# Substitutions in an antibody Fv against an HTH cro/C1-type protein

The surface this antibody covers is built from helices and the loops between them, and it mixes exposed hydrophobic side chains with charged ones, many of them acidic. It belongs to an HTH cro/C1-type domain-containing protein from Bacteroidota, and the sequence used may be just one domain of that protein.

Target: MKKEDLPQEPGALSRLTRELCYVKNEDGKYETALSKGWDIKKEALDSAWVEVNDRVEEARKAVANGEKSPVYYFMELNLMDLAVLSGYTGFFVFFIKRHLKPSVFSSLSDKKLEKYAKAFDITVDELKNFKG

Starting Fv: VH: QVQLTESGPGLVAPSQSLSITCTVSGFSLTERLVHWVRQPPGKGLEWLVVILPDGIAFYNSALKSRLSISKDNSKSQVFLKMNSLQTDDTAMYYCARGITMQYWGQGTTLTVSS VL: DIELTQSPATLSVTPGDSVSLSCRASQSVYPYLHWYQQKSHESPRLLIKYASMSVSGIPSRFSGSGSGTDFTLSINSVETEDFGMYFCQQSFFAPFTFGGGTKLEIK

The predicted pose of the binder on its target:
């Protein structure tokens, strides 16, 4: 798949419409309910969104406890996995994984922080100052 | 510096069409989404539509049959068209940038009156 | 559509008071709930995003809290420039509805 074939804001798009719902498949990954073309019970859709919201809250706590950097929280908030975030920022996944550590994050240059802030549609100050 | 500026006809007769333009600067329409929101005089805010960087749009279902949105990335312009105008379409029309609508234009007033 | 109910409709206070504005959603939207201020003849101004996240350039006296369906905007020690309309808005599902607003006015 070429980079130009990727959606510009894939995670954000899925939150903008009731017609696109993520459901967890048997591999533990999310896929849209509309792509299945089937009846989806409200309970199944509500359960998938509860799981997403739980992950966002756990990520917030991890940042507040000093266990993860703000990058980890904003990934979960924006429904981005490492591959998607790599596409938006241009960082290889290996480096993004390192940036999830608070000590590594605190030493990132403003130039690198700008790439994350742009991907998450926030300011560098908002990214740097997020404490959970 | 991010800026958005709305422009439109100001006054139109009922049954005619609205065409308003949001001109943006300080960011690329290939990277950021733009919303349209309206506010009737003395009333609350009503979300209308969003257009995404790739051109996909999502409409308020109550107005979908009358709305269309498009953009010209090279001119940094977003266009809102609304058909079959009625007097209750009288409002201030805003464009706003971003998932959380952090940046707003100053708005343009539309009056629908015979 | 997700309905957002704001209360009270009007809140009359003296500068220096601390206040709380309520927003209740018809279904869970946490953390995708945002707060805006709008003064007469001005565009809305984003105050708080994602329920409780600070926005650059917004005074620290504004804070947000809440989860599930119940959300609160708190203003610690209201200043004279704070009078105006306050709206909550959800970005959980389209249409991305706004609440009806709370008017904060001088007593």
């Amino acid at each position: 798949m070429k980079k130009e074939d990727l959606p510009q804001e894939p995670g954000a798009l899925s939150r903008l419409t009731r017609e696109l719902c993520y459901v967890k498949n048997e591999d533990g990954k999310y896929e849209t309910a509309l792509s299945k073309g089937w009846d989806i019970k409200k309970e199944a859709l509500d359960s998938a969104w509860v799981e997403v919201n739980d992950r966002v809250e756990e990520a917030r706590k991890a940042v507040a406890n000093g266990e993860k950097s703000p990058v980890y929280y904003f990934m979960e908030l924006n429904l981005m996995d490492l591959a998607v975030l790599s596409g938006y920022t241009g960082f290889f996944v290996f480096f993004i994984k390192r940036h999830l550590k608070p000590s590594v994050f605190s030493s990132l240059s403003d130039k690198k922080l700008e790439k994350y802030a742009k991907a998450f549609d926030i300011t560098v100050d908002e990214l740097k100052n997020f404490k959970g | 510096q991010v800026q958005l500026t709305e422009s439109g006809p100001g006054l139109v007769a009922p049954s005619q069409s609205l065409s308003i333009t949001c001109t943006v600067s300080g960011f690329s329409l290939t990277e950021r989404l733009v919303h349209w929101v309206r506010q009737p005089p003395g009333k609350g805010l009503e979300w209308l539509v969003v257009i995404l960087p790739d051109g996909i749009a999502f409409y308020n279902s109550a107005l979908k049959s009358r709305l269309s949105i498009s953009k010209d990335n090279s001119k940094s312009q977003v266009f809102l068209k609304m058909n079959s105008l009625q007097t209750d379409d009288t409002a201030m029309y805003y464009c706003a940038r971003g998932i959380t609508m952090q940046y707003w234009g100053q708005g343009t007033t539309l009056t629908v009156s015979s | 559509d997700i309905e957002l109910t704001q209360s009270p409709a009007t809140l009359s206070v003296t500068p220096g008071d601390s206040v709380s504005l309520s927003c209740r959603a018809s279904q869970s939207v946490y953390p995708y709930l945002h707060w805006y201020q709008q003064k007469s003849h001005e565009s809305p101004r984003l105050l708080i995003k994602y329920a409780s996240m600070s926005v650059s350039g917004i005074p620290s006296r504004f804070s947000g809290s809440g989860s599930g369906t119940d959300f609160t905007l708190s203003i610690n020690s209201v200043e004279t420039e704070d009078f105006g309309m306050y709206f909550c808005q959800q970005s959980f599902f389209a249409p991305f509805t706004f609440g009806g607003g709370t008017k904060l006015e001088i007593k």

All structures and effects described here are predictions from a model, and none has been checked by experiment. Antibody residues are marked HC (heavy chain) or LC (light chain) and numbered sequentially along each chain, not by an antibody numbering scheme. Residues without a chain label belong to the target.

In the starting complex, HC E31 forms a salt bridge with K118, while HC R32 and HC R97 both pair with D121. LC F92 and LC F93 rest on W49, LC Y32 and LC Y50 on L77, and LC K49, LC M53 and LC S56 gather around E126. Each design is made from, and compared with, the best one so far, called the reference.

## Design 1: HC D54→I + LC P31→A + LC F93→W

This design is expected to be a much weaker binder than the starting Fv. In the reference, HC D54 only grazes Q8, LC P31 lies lightly against N53, V56 and L77, and LC F93 packs on W49. The variant has no reliable pose, so its contacts cannot be read. A larger ring beside W49, a more flexible CDR-L1 or the lost charge could each contribute. None of the substitutions is kept.

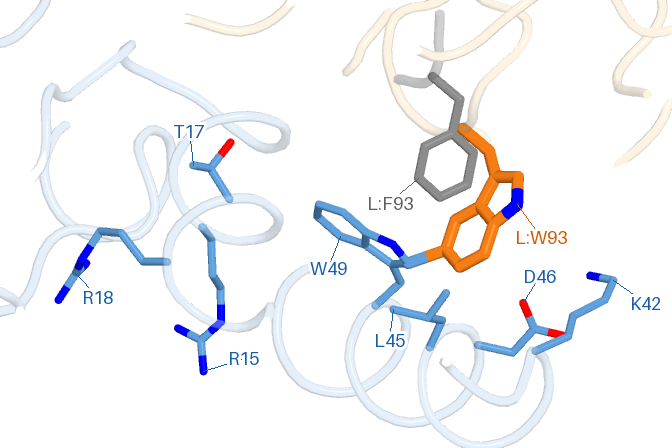
LC F93→W near the target's R18, D46 and W49, with the old side chain in gray, the new one in orange and target residues in blue. These views use one predicted model apiece and draw its polar contacts as dashes; only those that persist from model to model count as bonds in the text.

## Design 2: HC V50→F + LC Y30→L

Predicted affinity falls sharply. LC Y30 hydrogen-bonds to E57 and, through its backbone, to N53, whereas leucine has no hydroxyl and merely brushes N53. HC position 50 has no stable target contact with either side chain. The pose shifts, and LC M53 and LC S56 stop packing on E126, although LC M53 picks up F130. The lost hydrogen bonds are a plausible cause, but the bulkier HC F50 may also disturb the Fv itself. The reference stands.

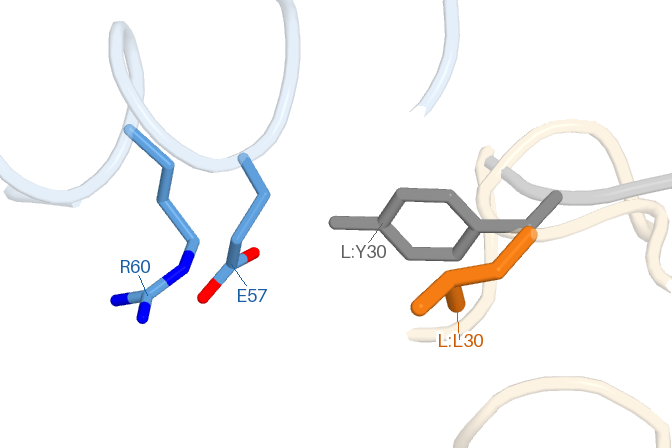
LC Y30→L, shown with the target's E57 and R60.

## Design 3: HC R97→V + LC S54→V + LC S91→D

The predicted effect is negative, and the design is set aside. Valine cannot replace the salt bridge from HC R97 to D121. LC position 54 remains at the fringe of E126, and LC position 91 has no lasting contact before or after. As the binder moves, HC R32 loses its packing on D121, LC M53 its packing on E126, and LC S56 its hydrogen bond to T123. Removing a positive charge and adding a negative one probably suits this acidic surface poorly.

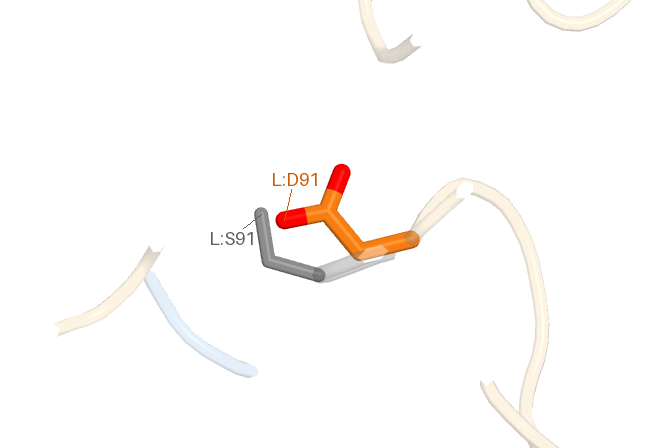
LC S91→D, with no target residue near enough to be drawn.

## Design 4: LC F96→K

Predicted binding is essentially unchanged. The phenylalanine in CDR-L3 packs on L16, while the lysine only skims T17. The pose shifts, and some packing on D121 and E126 disappears too. The contacts do not explain why these losses cost so little, but the aromatic ring seems dispensable here. With no gain, LC F96 stays.

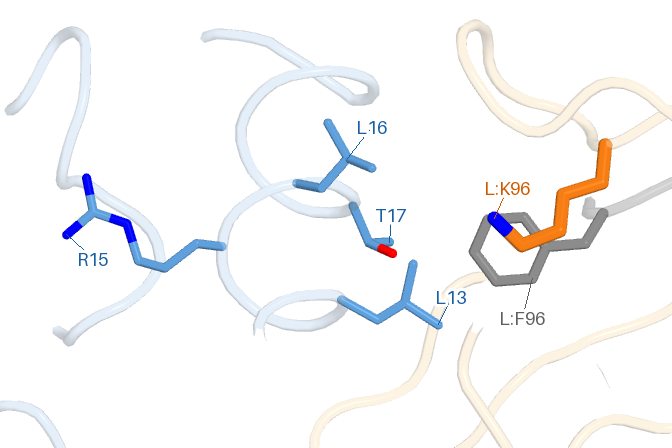
LC F96→K beside the target's L13, R15, L16 and T17.

## Design 5: HC L33→R

Predicted affinity rises. The leucine in CDR-H1 makes only glancing contact with E9, and the arginine, in a shifted pose, is similarly loose against E9 and P10. No new bond accounts for the improvement, though a positive charge near a glutamate may help at a distance. This design becomes the reference.

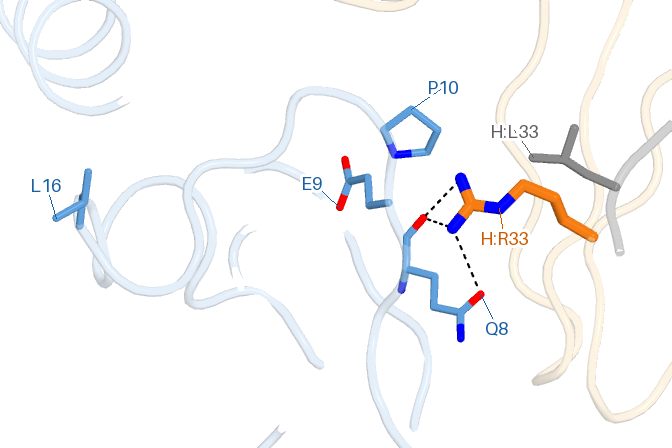
HC L33→R with the target's Q8, E9, P10 and L16.

## Design 6: HC R97→Y + LC F93→Y

By the model, this design is less likely to bind. HC Y97 stays marginally in touch with D121 but cannot form arginine's salt bridge. In the altered pose, LC Y93 packs on R18 instead of W49, and HC R33 gains packing on E9. Both designs that remove HC R97 lose ground, which suggests that its charge is useful, although neither changes it alone. Both substitutions are dropped.

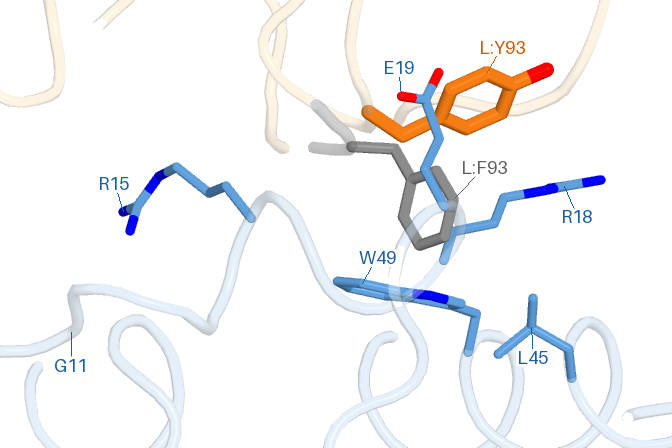
LC F93→Y among target residues including R15, R18 and W49.

## Design 7: HC R32→Y + LC F92→L + LC A94→Y

Predicted binding is improved. HC R32 had a salt bridge with D121 and both packing and a hydrogen bond at K118, while the tyrosine keeps only the packing on D121. CDR-L3, however, gains contacts as the pose adjusts. LC L92 still packs on W49 and adds a backbone-to-backbone hydrogen bond with T17. Where LC A94 had no consistent contact, tyrosine lies against R15, L16 and T17 and bonds backbone to backbone with R15.

The closer fit of CDR-L3 may outweigh the lost salt bridge, but credit cannot be divided among the substitutions. All three pass into the new reference.

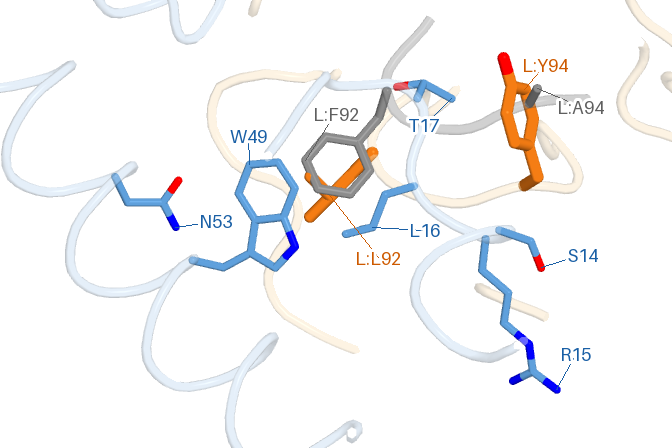
LC F92→L and LC A94→Y with target residues including R15, L16, T17 and W49.

## Design 8: LC F93→R + LC Y94→N

This pair is expected to make a weaker binder. LC F93 packs on L16 and W49 in the reference, and arginine trades that for a salt bridge with D46. LC N94 leaves the R15–T17 stretch, packing on Q8 and P10 and hydrogen-bonding to the backbone of Q8. The shifted binder gains contacts from HC W47 and HC F58 along Q8–P10, but loses the HC R97 salt bridge to D121 and LC M53 packing on E126. The new contacts apparently do not repay the loss of two aromatic rings and the accompanying movement, and the reference is retained.

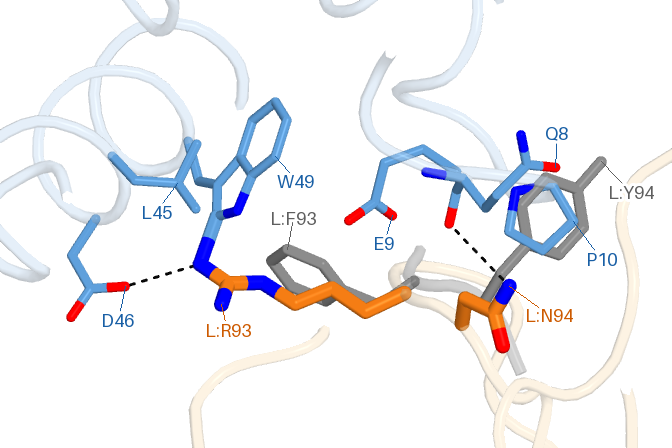
LC F93→R and LC Y94→N near the target's Q8, P10, D46 and W49, with the old binder overlaid on the new pose.

## Design 9: LC Y50→F

Predicted binding is reduced. In the current reference, LC Y50 of CDR-L2 packs on L77 and hydrogen-bonds to R18. Phenylalanine preserves the packing but loses the bond, and the pose shifts. Since the two side chains differ only by a hydroxyl, that group appears to help position the binder. The tyrosine stays.

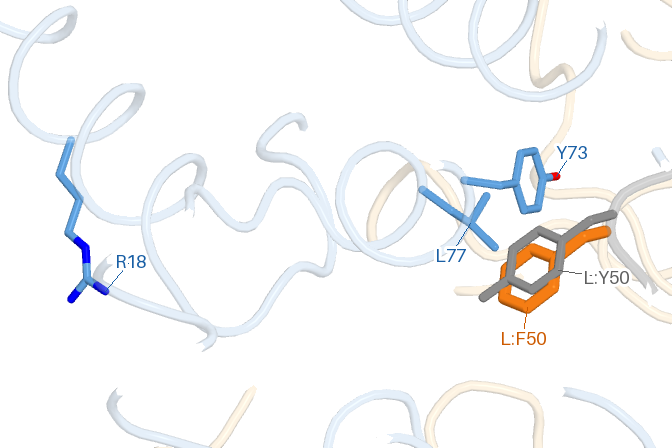
LC Y50→F with the target's R18, Y73 and L77.

## Design 10: HC I99→K + LC P31→V

The predicted effect is positive. HC I99 in CDR-H3 packs on D121 and hydrogen-bonds to it through the backbone. Lysine keeps both contacts and adds a salt bridge with E9 and a hydrogen bond to N78, its long chain linking separate parts of the target. LC V31 gives up proline's packing on V56 and sits loosely by N53 and L77.

In the new pose, HC R33 also forms a salt bridge with E9, LC F93 reaches D5, and LC Y30 packs on W49 while losing its bond to E57. The lysine is the likelier source of the gain, though it is not tested alone. Both substitutions are carried forward.

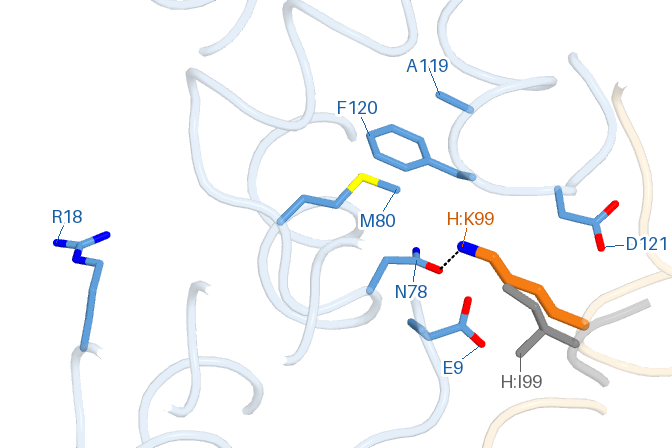
HC I99→K among target residues including E9, N78 and D121.

## Design 11: HC G98→L + LC S54→P

By the model, this design is far less likely to bind. HC G98 lies just within reach of D121, whereas leucine makes no dependable contact. LC position 54 stays peripheral to E126. The pose changes so that HC T100 and HC M101 engage D121, while HC Y32 leaves it and HC E31 loses both its packing and its salt bridge at K118. Replacing glycine or introducing proline restricts the shapes a backbone can take, so either loop may be distorted. Neither substitution is adopted.

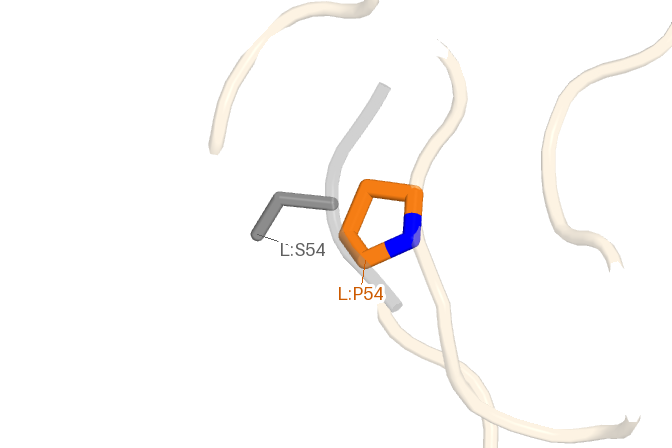
LC S54→P, with no target residue lying close enough to appear.

## Design 12: HC E31→D

Predicted affinity holds about level. Aspartate is one carbon shorter than glutamate but still packs on K118 and forms the salt bridge, probably because the flexible lysine can meet either. The reference keeps HC E31.

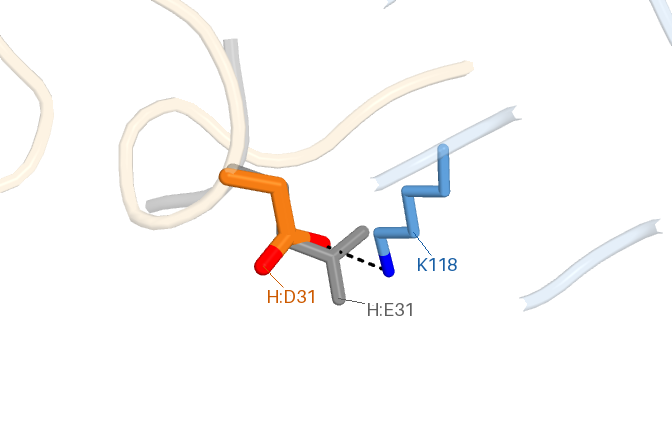
HC E31→D next to the target's K118.

## Design 13: HC Y32→D + LC Y30→K + LC Y94→A

Predicted binding is greatly reduced. In the reference, HC Y32 packs on D121, LC Y30 on W49 and N53, and LC Y94 now on Q8. Without these tyrosines, the model finds no trustworthy placement for the binder. Losing three rings at once is a likely cause, and an aspartate facing D121 could add repulsion. The design is discarded.

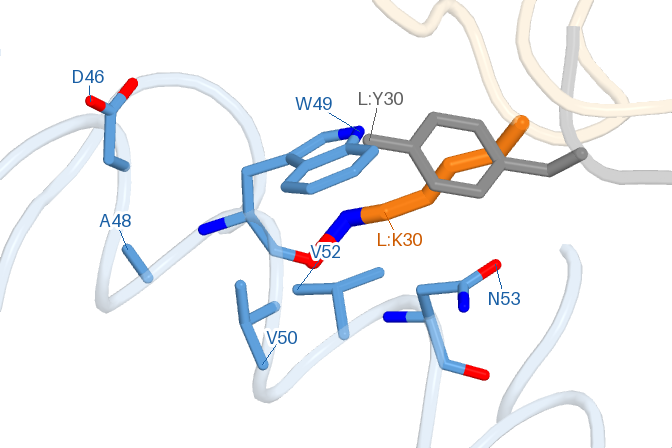
LC Y30→K near target residues including D46, W49 and N53.

## Design 14: LC V55→T

The predicted effect is neutral. Valine and threonine are similar in shape, and both sit at the edge of E126 with little contact. Elsewhere, LC Y94 gains packing and a backbone-to-backbone hydrogen bond with E4, to no evident benefit. LC V55 is retained.

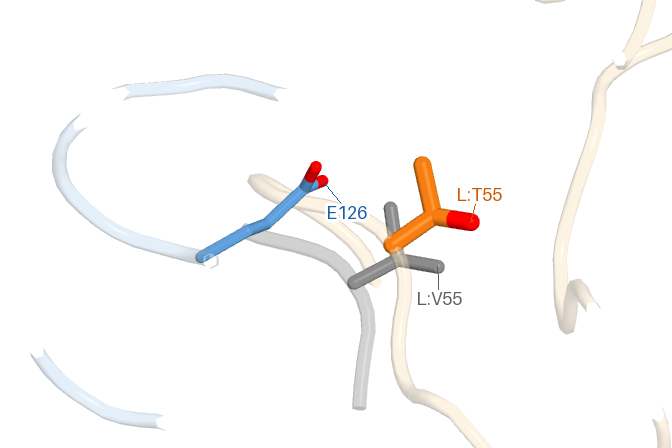
LC V55→T beside the target's E126.

## The resulting Fv

The best design overall is design 10, which carries HC Y32, HC R33, HC K99, LC V31, LC L92 and LC Y94. It is expected to be a much stronger binder than the starting Fv, and its interface is modelled with confidence.

Final Fv: VH: QVQLTESGPGLVAPSQSLSITCTVSGFSLTEYRVHWVRQPPGKGLEWLVVILPDGIAFYNSALKSRLSISKDNSKSQVFLKMNSLQTDDTAMYYCARGKTMQYWGQGTTLTVSS VL: DIELTQSPATLSVTPGDSVSLSCRASQSVYVYLHWYQQKSHESPRLLIKYASMSVSGIPSRFSGSGSGTDFTLSINSVETEDFGMYFCQQSLFYPFTFGGGTKLEIK

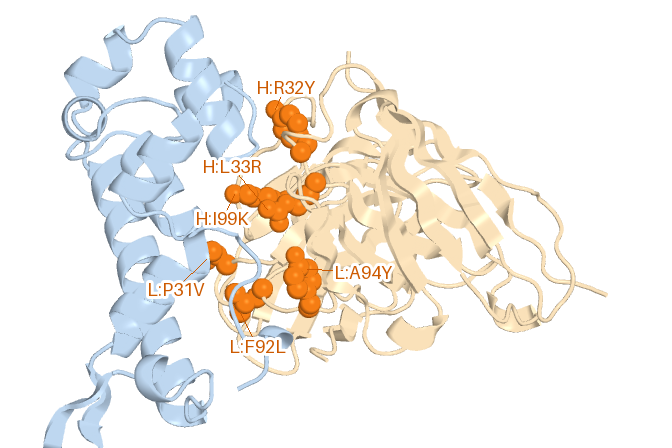
The whole final complex, with the target in pale blue, the binder in pale orange and side chains that differ from the start as orange spheres.

## What this target wants from a binder

The predictions favor a heavy chain that complements the target's charges. HC R33 and HC K99 converge on E9, and the lysine also engages N78 and D121, with HC Y32 packed against the latter. Opposite K118, HC position 31 takes either acidic side chain. HC R97 seems worth keeping, although its salt bridge is not among the final contacts.

On the light chain, the model favors aromatic or hydrophobic side chains around W49 (LC Y30, LC L92 and LC F93), with LC Y94 nearby on Q8. Tyrosines at LC positions 32 and 50 cover L77, and at position 50 phenylalanine is a poorer choice. LC K49, LC M53 and LC S56 hold E126 through charge, packing and hydrogen bonds. LC positions 55 and 96 each tolerate the one alternative tried.

The predictions disfavor stripping aromatic rings from LC positions 30, 93 and 94, adding negative charge near D121, and constraining the backbone at HC G98 or LC S54. These cautions come from combined substitutions, so they are less certain for any single position.